# Side-chain substitutions in a minibinder against a HEAT repeat protein

The target was a HEAT repeat domain-containing protein from Actinomycetes.

Target sequence: MTPRKIRGPAERMRGYARVREARCPQTTADRLRELAGDEIVPVRLYTAHNFTAPPDVLLRLASDEEIHVRWAVLLNPAADEATLRSLAEWERATKADRPGWPPAFVRGLAVHHPGAPAALHAELLAERVCGCPRKCDTREVWQRRLARVRAAGWR

Starting minibinder sequence: LDFDEFFDVYDKLFDALEEVDKNGDKDPKERKKTFDKALDQFLRIVSKHLTPEQRRFFYDDYFKSFFDSLFGFFFGDFVRRRRRRRR

Backbone model:
């Protein structure tokens, strides 16, 4: 499909329709694969936020040019080990002094992510991204987020 | 900024965007009002937990282009809402 932009209300309404598809839990995995390549950031963002998105979609979006799409992938309980490792490696490689930004924000969320297996958990703890076992805020955060996902009927 | 509050704010932002999207066939000004309310609530929560210096860098470096992109997409060429967090 050749990307095309049609300015005006019609193109905008078609963009809204794609956003609604991207966030819909019933949208097929094949359709989500198409939407993950959409030229419009909101479409990719909602695709990354879709809790039914398949692992290959989330892995692709973990390398998205827009950082907020990558954050949506991180916050998606469906992200798997490969995706979490990709996000963690990006954070390690982009070491920068960023006032007001936690130096291990991505890895601090990844350590207790439901997709993080024991090996990744141990690696991240060795990097001191969490105060475990003495103090851990992110385990309870993930427990609450998963409960919210189940309450909303996502599969 | 603690993670629990970040998740709560993040989820509230997406809930608000869902409300804007459900009203996608309504008057663009009404959709903008809904979005502005959600953005204002989000910024108040973030501002509660950040120093003025942190708010400047955090907003300018990470959220401004994101909100401008969302605003431009949902509302076209409408007036941008930058007065939030102004002095």
């Amino acid at each position: 499909m050749t990307p095309r932009k049609i300015r005006g209300p019609a193109e905008r309404m078609r963009g809204y329709a794609r956003v609604r598809e991207a966030r819909c839990p019933q949208t097929t995995a094949d359709r989500l694969r198409e939407l993950a390549g959409d030229e419009i950031v909101p479409v990719r963002l909602y695709t990354a936020h879709n809790f039914t998105a398949p692992p290959d979609v989330l892995l692709r979006l973990a390398s998205d040019e827009e950082i907020h799409v990558r954050w949506a992938v991180l916050l998606n309980p469906a992200a798997d080990e490969a995706t979490l490792r990709s996000l963690a490696e990006w954070e390690r490689a982009t070491k920068a002094d960023r006032p007001g930004w936690p130096p291990a924000f991505v890895r601090g969320l990844a350590v207790h992510h439901p997709g993080a297996p024991a090996a990744l958990h141990a690696e991240l703890l060795a990097e001191r991204v969490c105060g475990c076992p003495r103090k851990c805020d992110t385990r309870e955060v993930w427990q609450r987020r998963l409960a919210r996902v189940r309450a909303a009927g996502w599969r | 900024l603690d993670f629990d509050e970040f998740f709560d704010v993040y989820d509230k932002l997406f809930d608000a965007l869902e409300e804007v999207d459900k009203n996608g066939d309504k008057d663009p000004k009404e959709r903008k009002k809904t979005f502005d309310k959600a953005l204002d609530q989000f910024l108040r929560i973030v501002s509660k937990h950040l120093t003025p210096e942190q708010r400047r860098f955090f907003y300018d470096d990470y959220f401004k282009s994101f909100f401008d992109s969302l605003f431009g997409f949902f509302f076209g060429d409408f007036v941008r809402r930058r007065r939030r967090r102004r002095r």

All structures and binding changes described here were computed from predicted interfaces, not measured.

## Trial 1: F14H/F58Y

For the binder carrying F14H/F58Y, the predicted association with the target was disfavored relative to the running best, the starting design. In binder helix 1, F14 had rested against target L45, Y46 and H49, while F58 in helix 3 had met target W101. Both substitutions made a ring more polar, which may have suited these largely hydrophobic contacts poorly. The variant could not be placed reliably on the target, and neither substitution could be singled out.

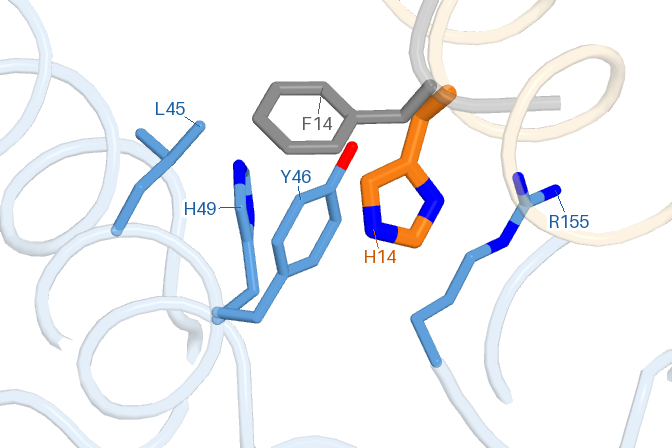
F14H near target L45, Y46 and H49, with the old side chain in gray, the new one in orange and target residues in blue. Here and below, any dashes link polar atoms that lie close in one sampled model; the discussion ignores those that don't recur across predictions.

## Trial 2: Q54M/Y62A/F74I

The Q54M/Y62A/F74I variant was compared with the running best, and its predicted binding was worse. Binder Q54 had touched target G100, Y62 had lain against target I67 with a backbone hydrogen bond to H68, and F74 had engaged target Y16. Removing the ring at position 62 probably cost packing, but the other substitutions could also have contributed, and the new contacts were uncertain.

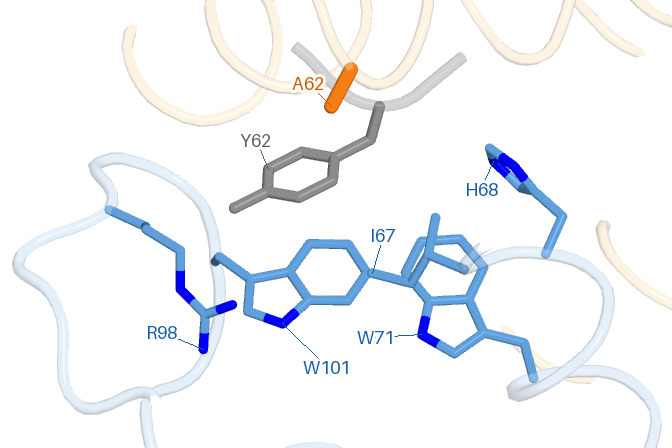
Y62A, with the variant laid onto the earlier pose, near target I67, H68, W71, R98 and W101.

## Trial 3: D21N/F73V

For D21N/F73V, the predicted outcome was a loss of affinity. Binder D21 had formed salt bridges with target R20 and R23, and F73 had nestled among target G15, Y16, V19, I40 and P42. Asparagine lacks the charge for a salt bridge, and valine cannot cover the surface that a phenyl ring does. Either could have mattered, and there was no dependable pose to distinguish them.

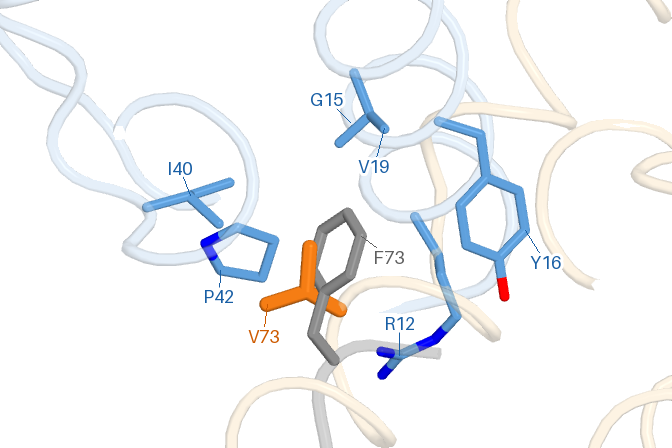
F73V, superimposed on the earlier pose, among target R12, G15, Y16, V19, I40 and P42.

## Trial 4: L17I/F63V/F66Y

With L17I/F63V/F66Y, the modelled association was on par with the running best, and the substitutions were not kept. Binder L17 had contacted target Y46, F63 had met target H68 and W71, and F66 had met target L45 and H68. The variant's placement was uncertain. Its chemistry may have been tolerated because positions 17 and 63 stayed hydrophobic and position 66 kept a six-membered aromatic ring.

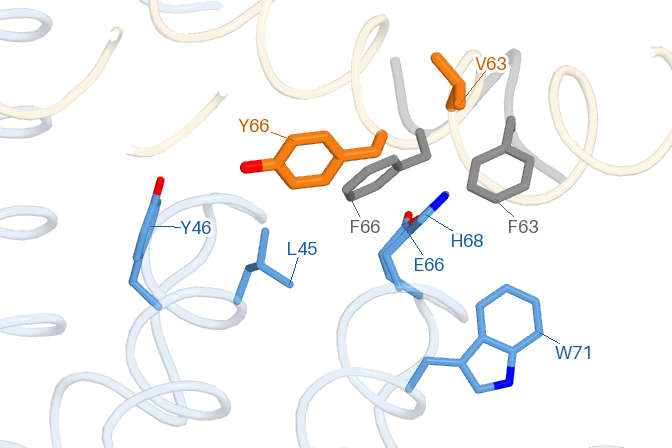
F66Y and F63V beside target L45, Y46, E66, H68 and W71.

## Trial 5: D21Y/F63D/F73S

Set against the running best, D21Y/F63D/F73S was predicted to bind worse. The binder gave up the acid that had paired with target R20 and R23, took on a charge where F63 had met target H68 and W71, and traded the broadly packed F73 for a small polar residue. No trustworthy pose emerged. Together with trial 3, the result suggested that position 73 needed bulk, although D21 changed both times.

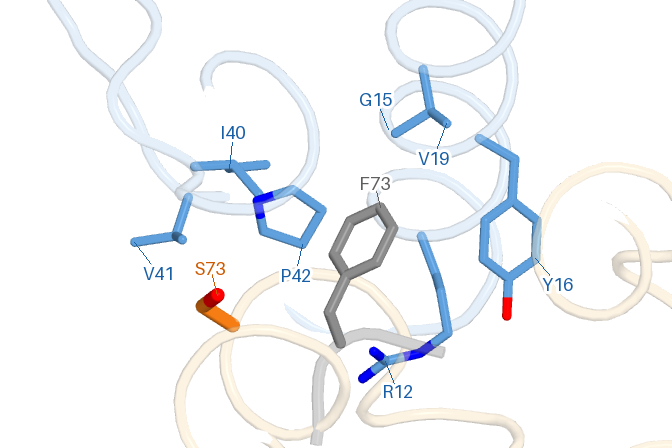
F73S, overlaid on the earlier pose, near target G15, Y16, V19, I40 and P42.

## Trial 6: F14M/L17Q/D21Q

The prediction for F14M/L17Q/D21Q was essentially unchanged affinity, so the running best stood. In a shifted pose, binder M14 still reached target L45, Y46 and H49, and Q17 still touched Y46. Binder Q21 exchanged the arginine salt bridges for packing on target V19 and Y46 and a hydrogen bond to Y46. Flexible, nonpolar methionine seemed a workable stand-in for phenylalanine, and the new contacts may have offset those lost.

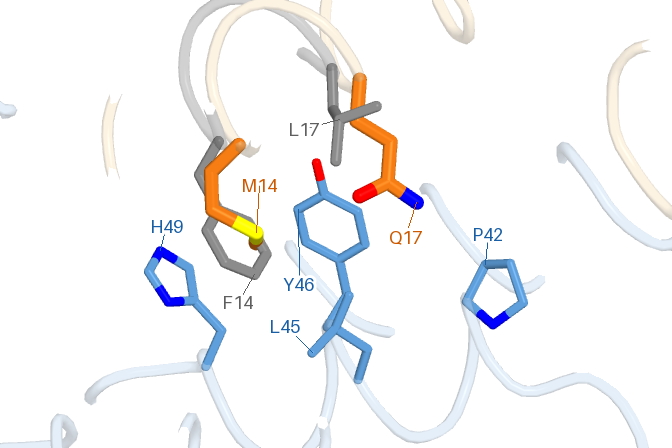
F14M and L17Q next to target P42, L45, Y46 and H49.

## Trial 7: D4E/F14L

For the binder carrying D4E/F14L, the computed association was level with the running best, which was retained. Binder E4 stayed against target V141 but lost the salt bridge to R144 and approached the like-charged target E140. Binder L14 reached only target H49, while binder D61 gained a salt bridge to target R98. These changes may have balanced out, or each may have mattered little.

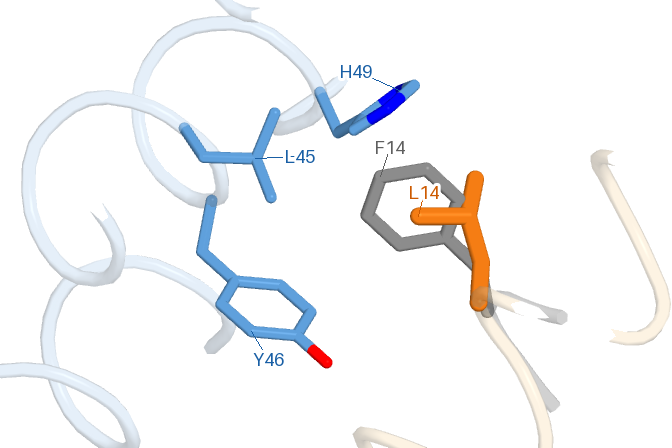
F14L facing target L45, Y46 and H49.

## Trial 8: G24L/Q54H

The G24L/Q54H variant was weighed against the running best, and its predicted binding was equivalent. In a binder loop, L24 reached target Y16 where glycine had made no lasting contact. Binder H54 leaned on target P99, whereas Q54 had touched G100. The added contact brought no evident benefit, and neither substitution was carried forward.

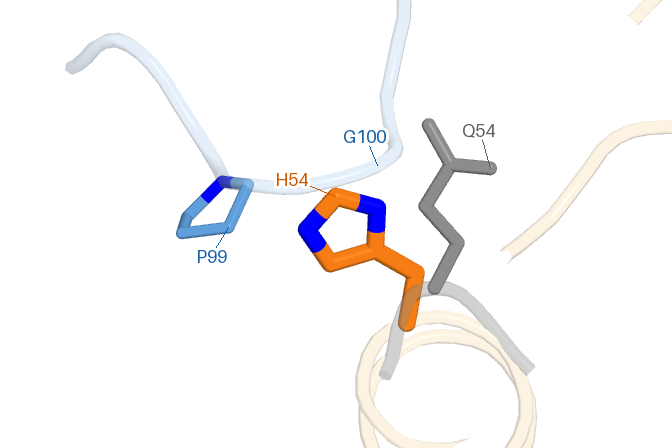
Q54H beside target P99 and G100.

## Trial 9: F3Y/S47M/G76P

For F3Y/S47M/G76P, the predicted outcome was a gain of affinity, and the variant became the running best. Binder Y3 kept target F105, L109 and T138 as neighbors and exchanged G108 for V141. In a binder loop, P76 settled against target R12, which glycine had only grazed, while position 47 made no persistent target contact before or after. Binder F66 also gained target V41, and F73 a backbone hydrogen bond to target Y16. Proline restricts the backbone and may have steadied this region, but no substitution was tested alone.

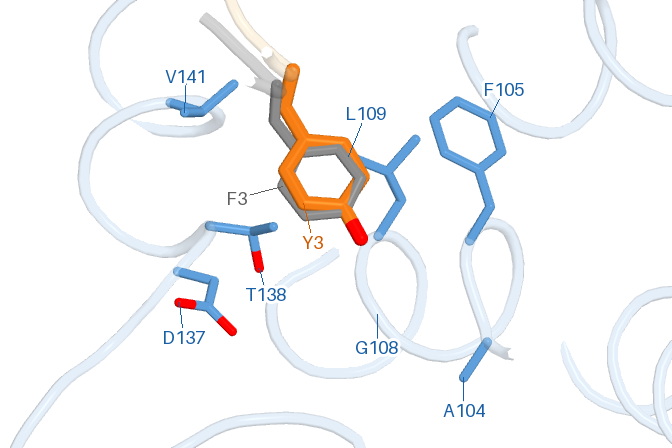
F3Y among target F105, G108, L109, T138 and V141.

## Trial 10: D61Q/F66T/F74T

With D61Q/F66T/F74T, association was predicted to be less favorable than for the running best. The pose moved, binder Q61 lost the salt bridge that D61 had made with target R98, and T74 lost a marginal contact with target Y16. Binder T66 formed hydrogen bonds to target E66 and H68 but no longer reached V41 or L45. The polar contacts may have been a poor exchange for that hydrophobic packing.

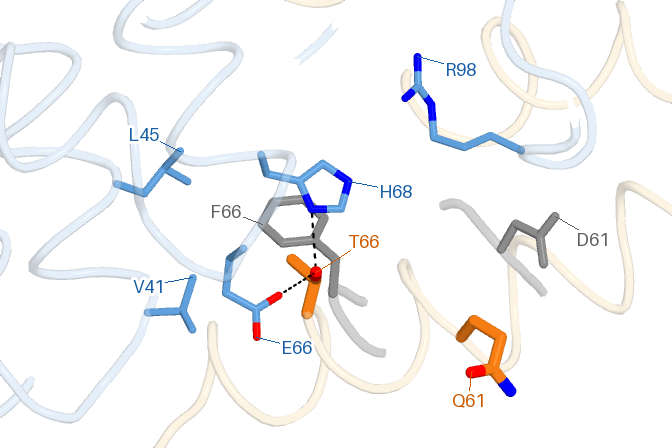
F66T and D61Q with target V41, L45, E66, H68 and R98.

## Trial 11: F66H

The F66H variant was compared with the running best, and its modelled binding was worse. Binder H66 formed a hydrogen bond to target E66 and lay against E66, I67 and H68, but lost the contacts that phenylalanine had made with target V41 and L45. This single substitution tied the loss to position 66. The likely reason was that a smaller, more polar ring left those nonpolar residues less well covered.

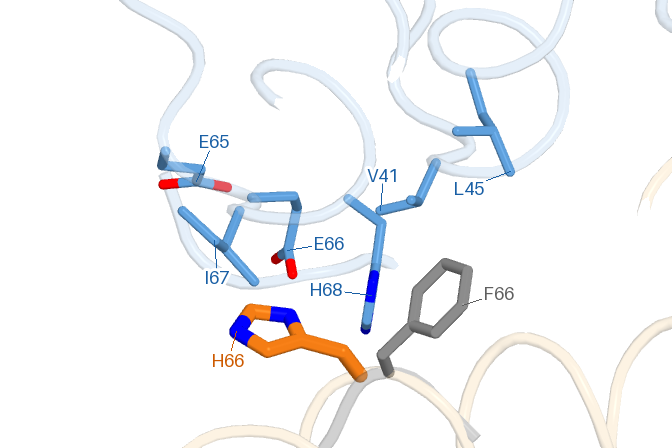
F66H near target V41, L45, E66, I67 and H68.

## Trial 12: Y3W/F66H

The computed outcome for Y3W/F66H was a loss of affinity. Binder W3 kept the tyrosine's partners and added target D137, while H66 retained only target E66. Binder Y62 also lost its backbone hydrogen bond to target H68. Since F66H had been unfavorable alone, the trial showed that tryptophan did not rescue it, leaving the tryptophan's own effect unknown.

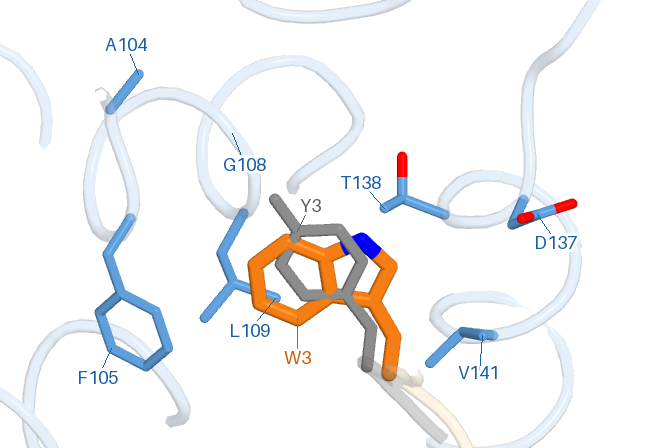
Y3W among target F105, L109, D137, T138 and V141.

## Trial 13: D4E/E18D

For the binder carrying D4E/E18D, the predicted association was favored over the running best, and both substitutions were carried forward. Each kept a negative charge while altering its reach. Binder E4 preserved the salt bridge to target R144 and lay along that arginine instead of V141. The shorter D18 kept its salt bridge to target R23 and added hydrogen bonding to target Y46, a plausible source of the gain, though this trial did not separate the pair.

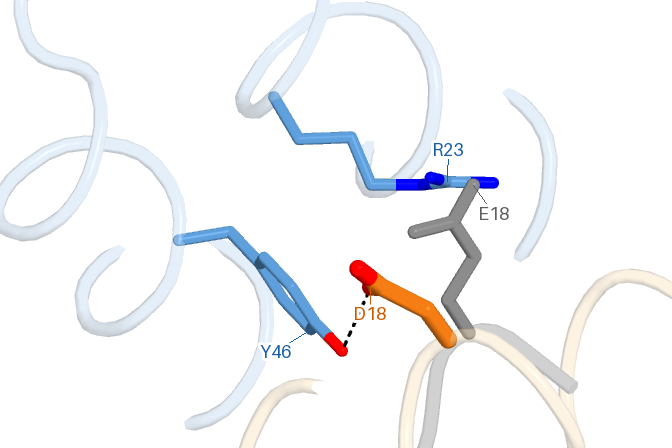
E18D beside target R23 and Y46.

## Trial 14: D61R

Set against the running best, D61R was predicted to bind far better, and it took that place. Binder D61, paired with target R98 in some earlier models, had no stable partner at this stage. R61 formed a salt bridge with the neighboring target D97, suggesting that a long, positive side chain suited this loop. Elsewhere, binder E4 gained a salt bridge to target R148, F6 reached target W71, and Y10 formed a hydrogen bond to target H68. The benefit may therefore have been spread across the interface.

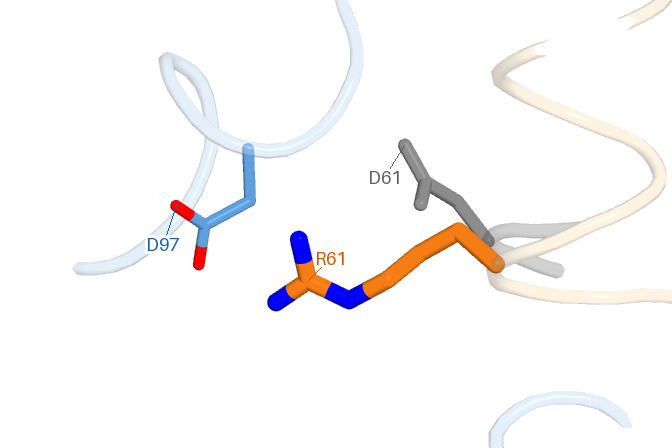
D61R with target D97.

## Trial 15: L17R/Y62F/F66N

For L17R/Y62F/F66N, the predicted outcome was a large loss of affinity. Binder R17 brought a positive charge close to target R23. F62, lacking the tyrosine hydroxyl, lost the hydrogen bond to the backbone of target D97, and N66 only brushed target E66, I67 and H68. The pose shifted, and binder D18 lost a hydrogen bond to target Y46. Repulsion, lost hydrogen bonding and poorer packing could all have contributed.

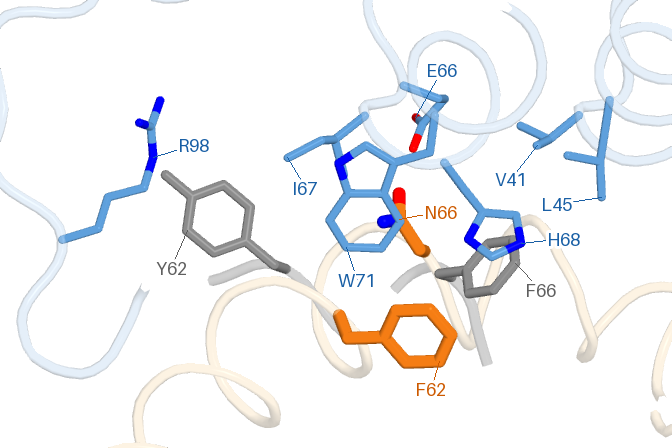
Y62F and F66N near target V41, L45, E66, I67, H68, W71 and R98.

## Trial 16: K22E

With K22E, the expected association was on par with the running best, and the substitution was not kept. Binder K22 had made no consistent target contact, whereas E22 formed a salt bridge with target R23. That arginine already had a partner in binder D18, so another acid may have had little to add.

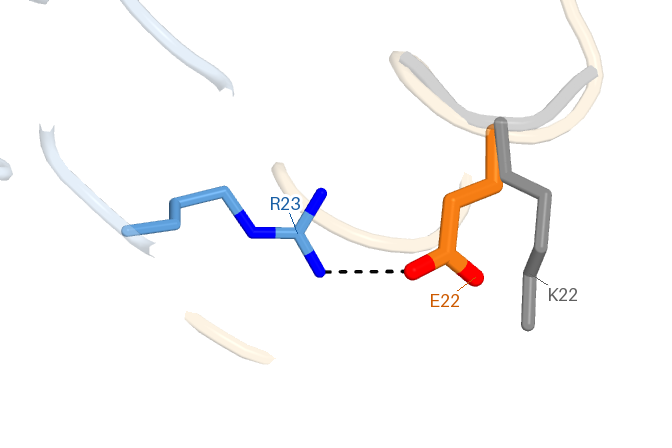
K22E next to target R23.

## Trial 17: E4D

The E4D variant was weighed against the running best, and its predicted binding was equivalent, so E4 stayed. Binder D4 kept the salt bridge to target R144 and touched V141, while binder D8 took over the pairing with target R148. This tolerance pointed to E18D as the likelier contributor in trial 13. Binder R61 also lost its bridge to target D97 without evident cost, a caution against attributing all of trial 14's gain to that contact.

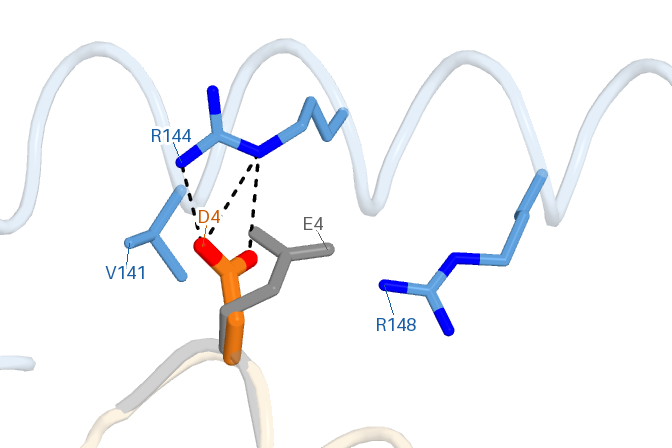
E4D beside target V141, R144 and R148.

## Trial 18: F58G

The prediction for F58G was a large loss of affinity, and the running best was retained. Binder F58 had been seated against target W71, R98 and W101, whereas glycine made no lasting contact. Binder F42, L50 and R61 also lost their respective contacts with target H68, G100 and D97. Removing the ring probably left a gap beside the tryptophans, and glycine may also have destabilized binder helix 3.

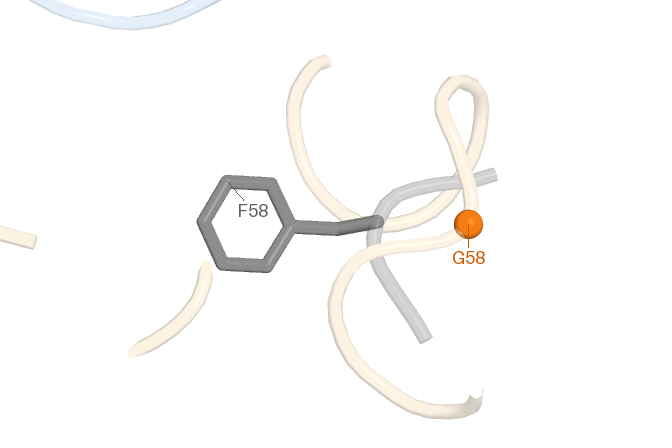
F58G, with the old binder laid onto the new pose and no target residue close enough to be drawn.

## The overall best design

The best design came from trial 14 and carried F3Y/D4E/E18D/S47M/D61R/G76P. It was predicted to bind far better than the starting design, and its interface was modelled with confidence.

Final sequence: LDYEEFFDVYDKLFDALDEVDKNGDKDPKERKKTFDKALDQFLRIVMKHLTPEQRRFFYDRYFKSFFDSLFGFFFPDFVRRRRRRRR

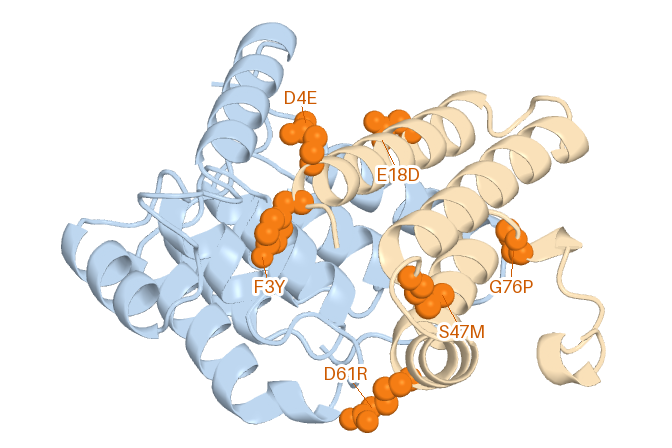
The whole final complex, with the target in pale blue, the binder in pale orange and side chains that differ from the start as orange spheres.

## What this target wants from a binder

The predictions favored large aromatic side chains along binder helix 3. The clearest cases were F58, against target W71, R98 and W101, and F66, against target V41, L45, E66 and H68. Binder Y62 and F73 also appeared important, although they were only changed alongside other residues.

On binder helix 1, the preferred design placed Y3, F6 and F7 over the hydrophobic surface around target L75, F105, L109 and V141, though positions 6 and 7 were never varied. Position 14 accepted phenylalanine, methionine or leucine in the combinations tried. Acids at binder positions 4 and 11 met target R144, R145 and R148, with either acid serving at 4, while aspartate at 18 engaged both target R23 and Y46. The predictions also strongly favored arginine at binder position 61, near target D97, and favored Y3, M47 and P76 as a group.

They argued against stripping the ring from binder position 58 or putting smaller, polar residues at 66. With less certainty, they disfavored shrinking positions 62 or 73 and placing a positive charge beside target R23. An added hydrogen bond or salt bridge did not reliably improve predicted binding, and at position 66 new hydrogen bonds did not make up for losing the phenylalanine.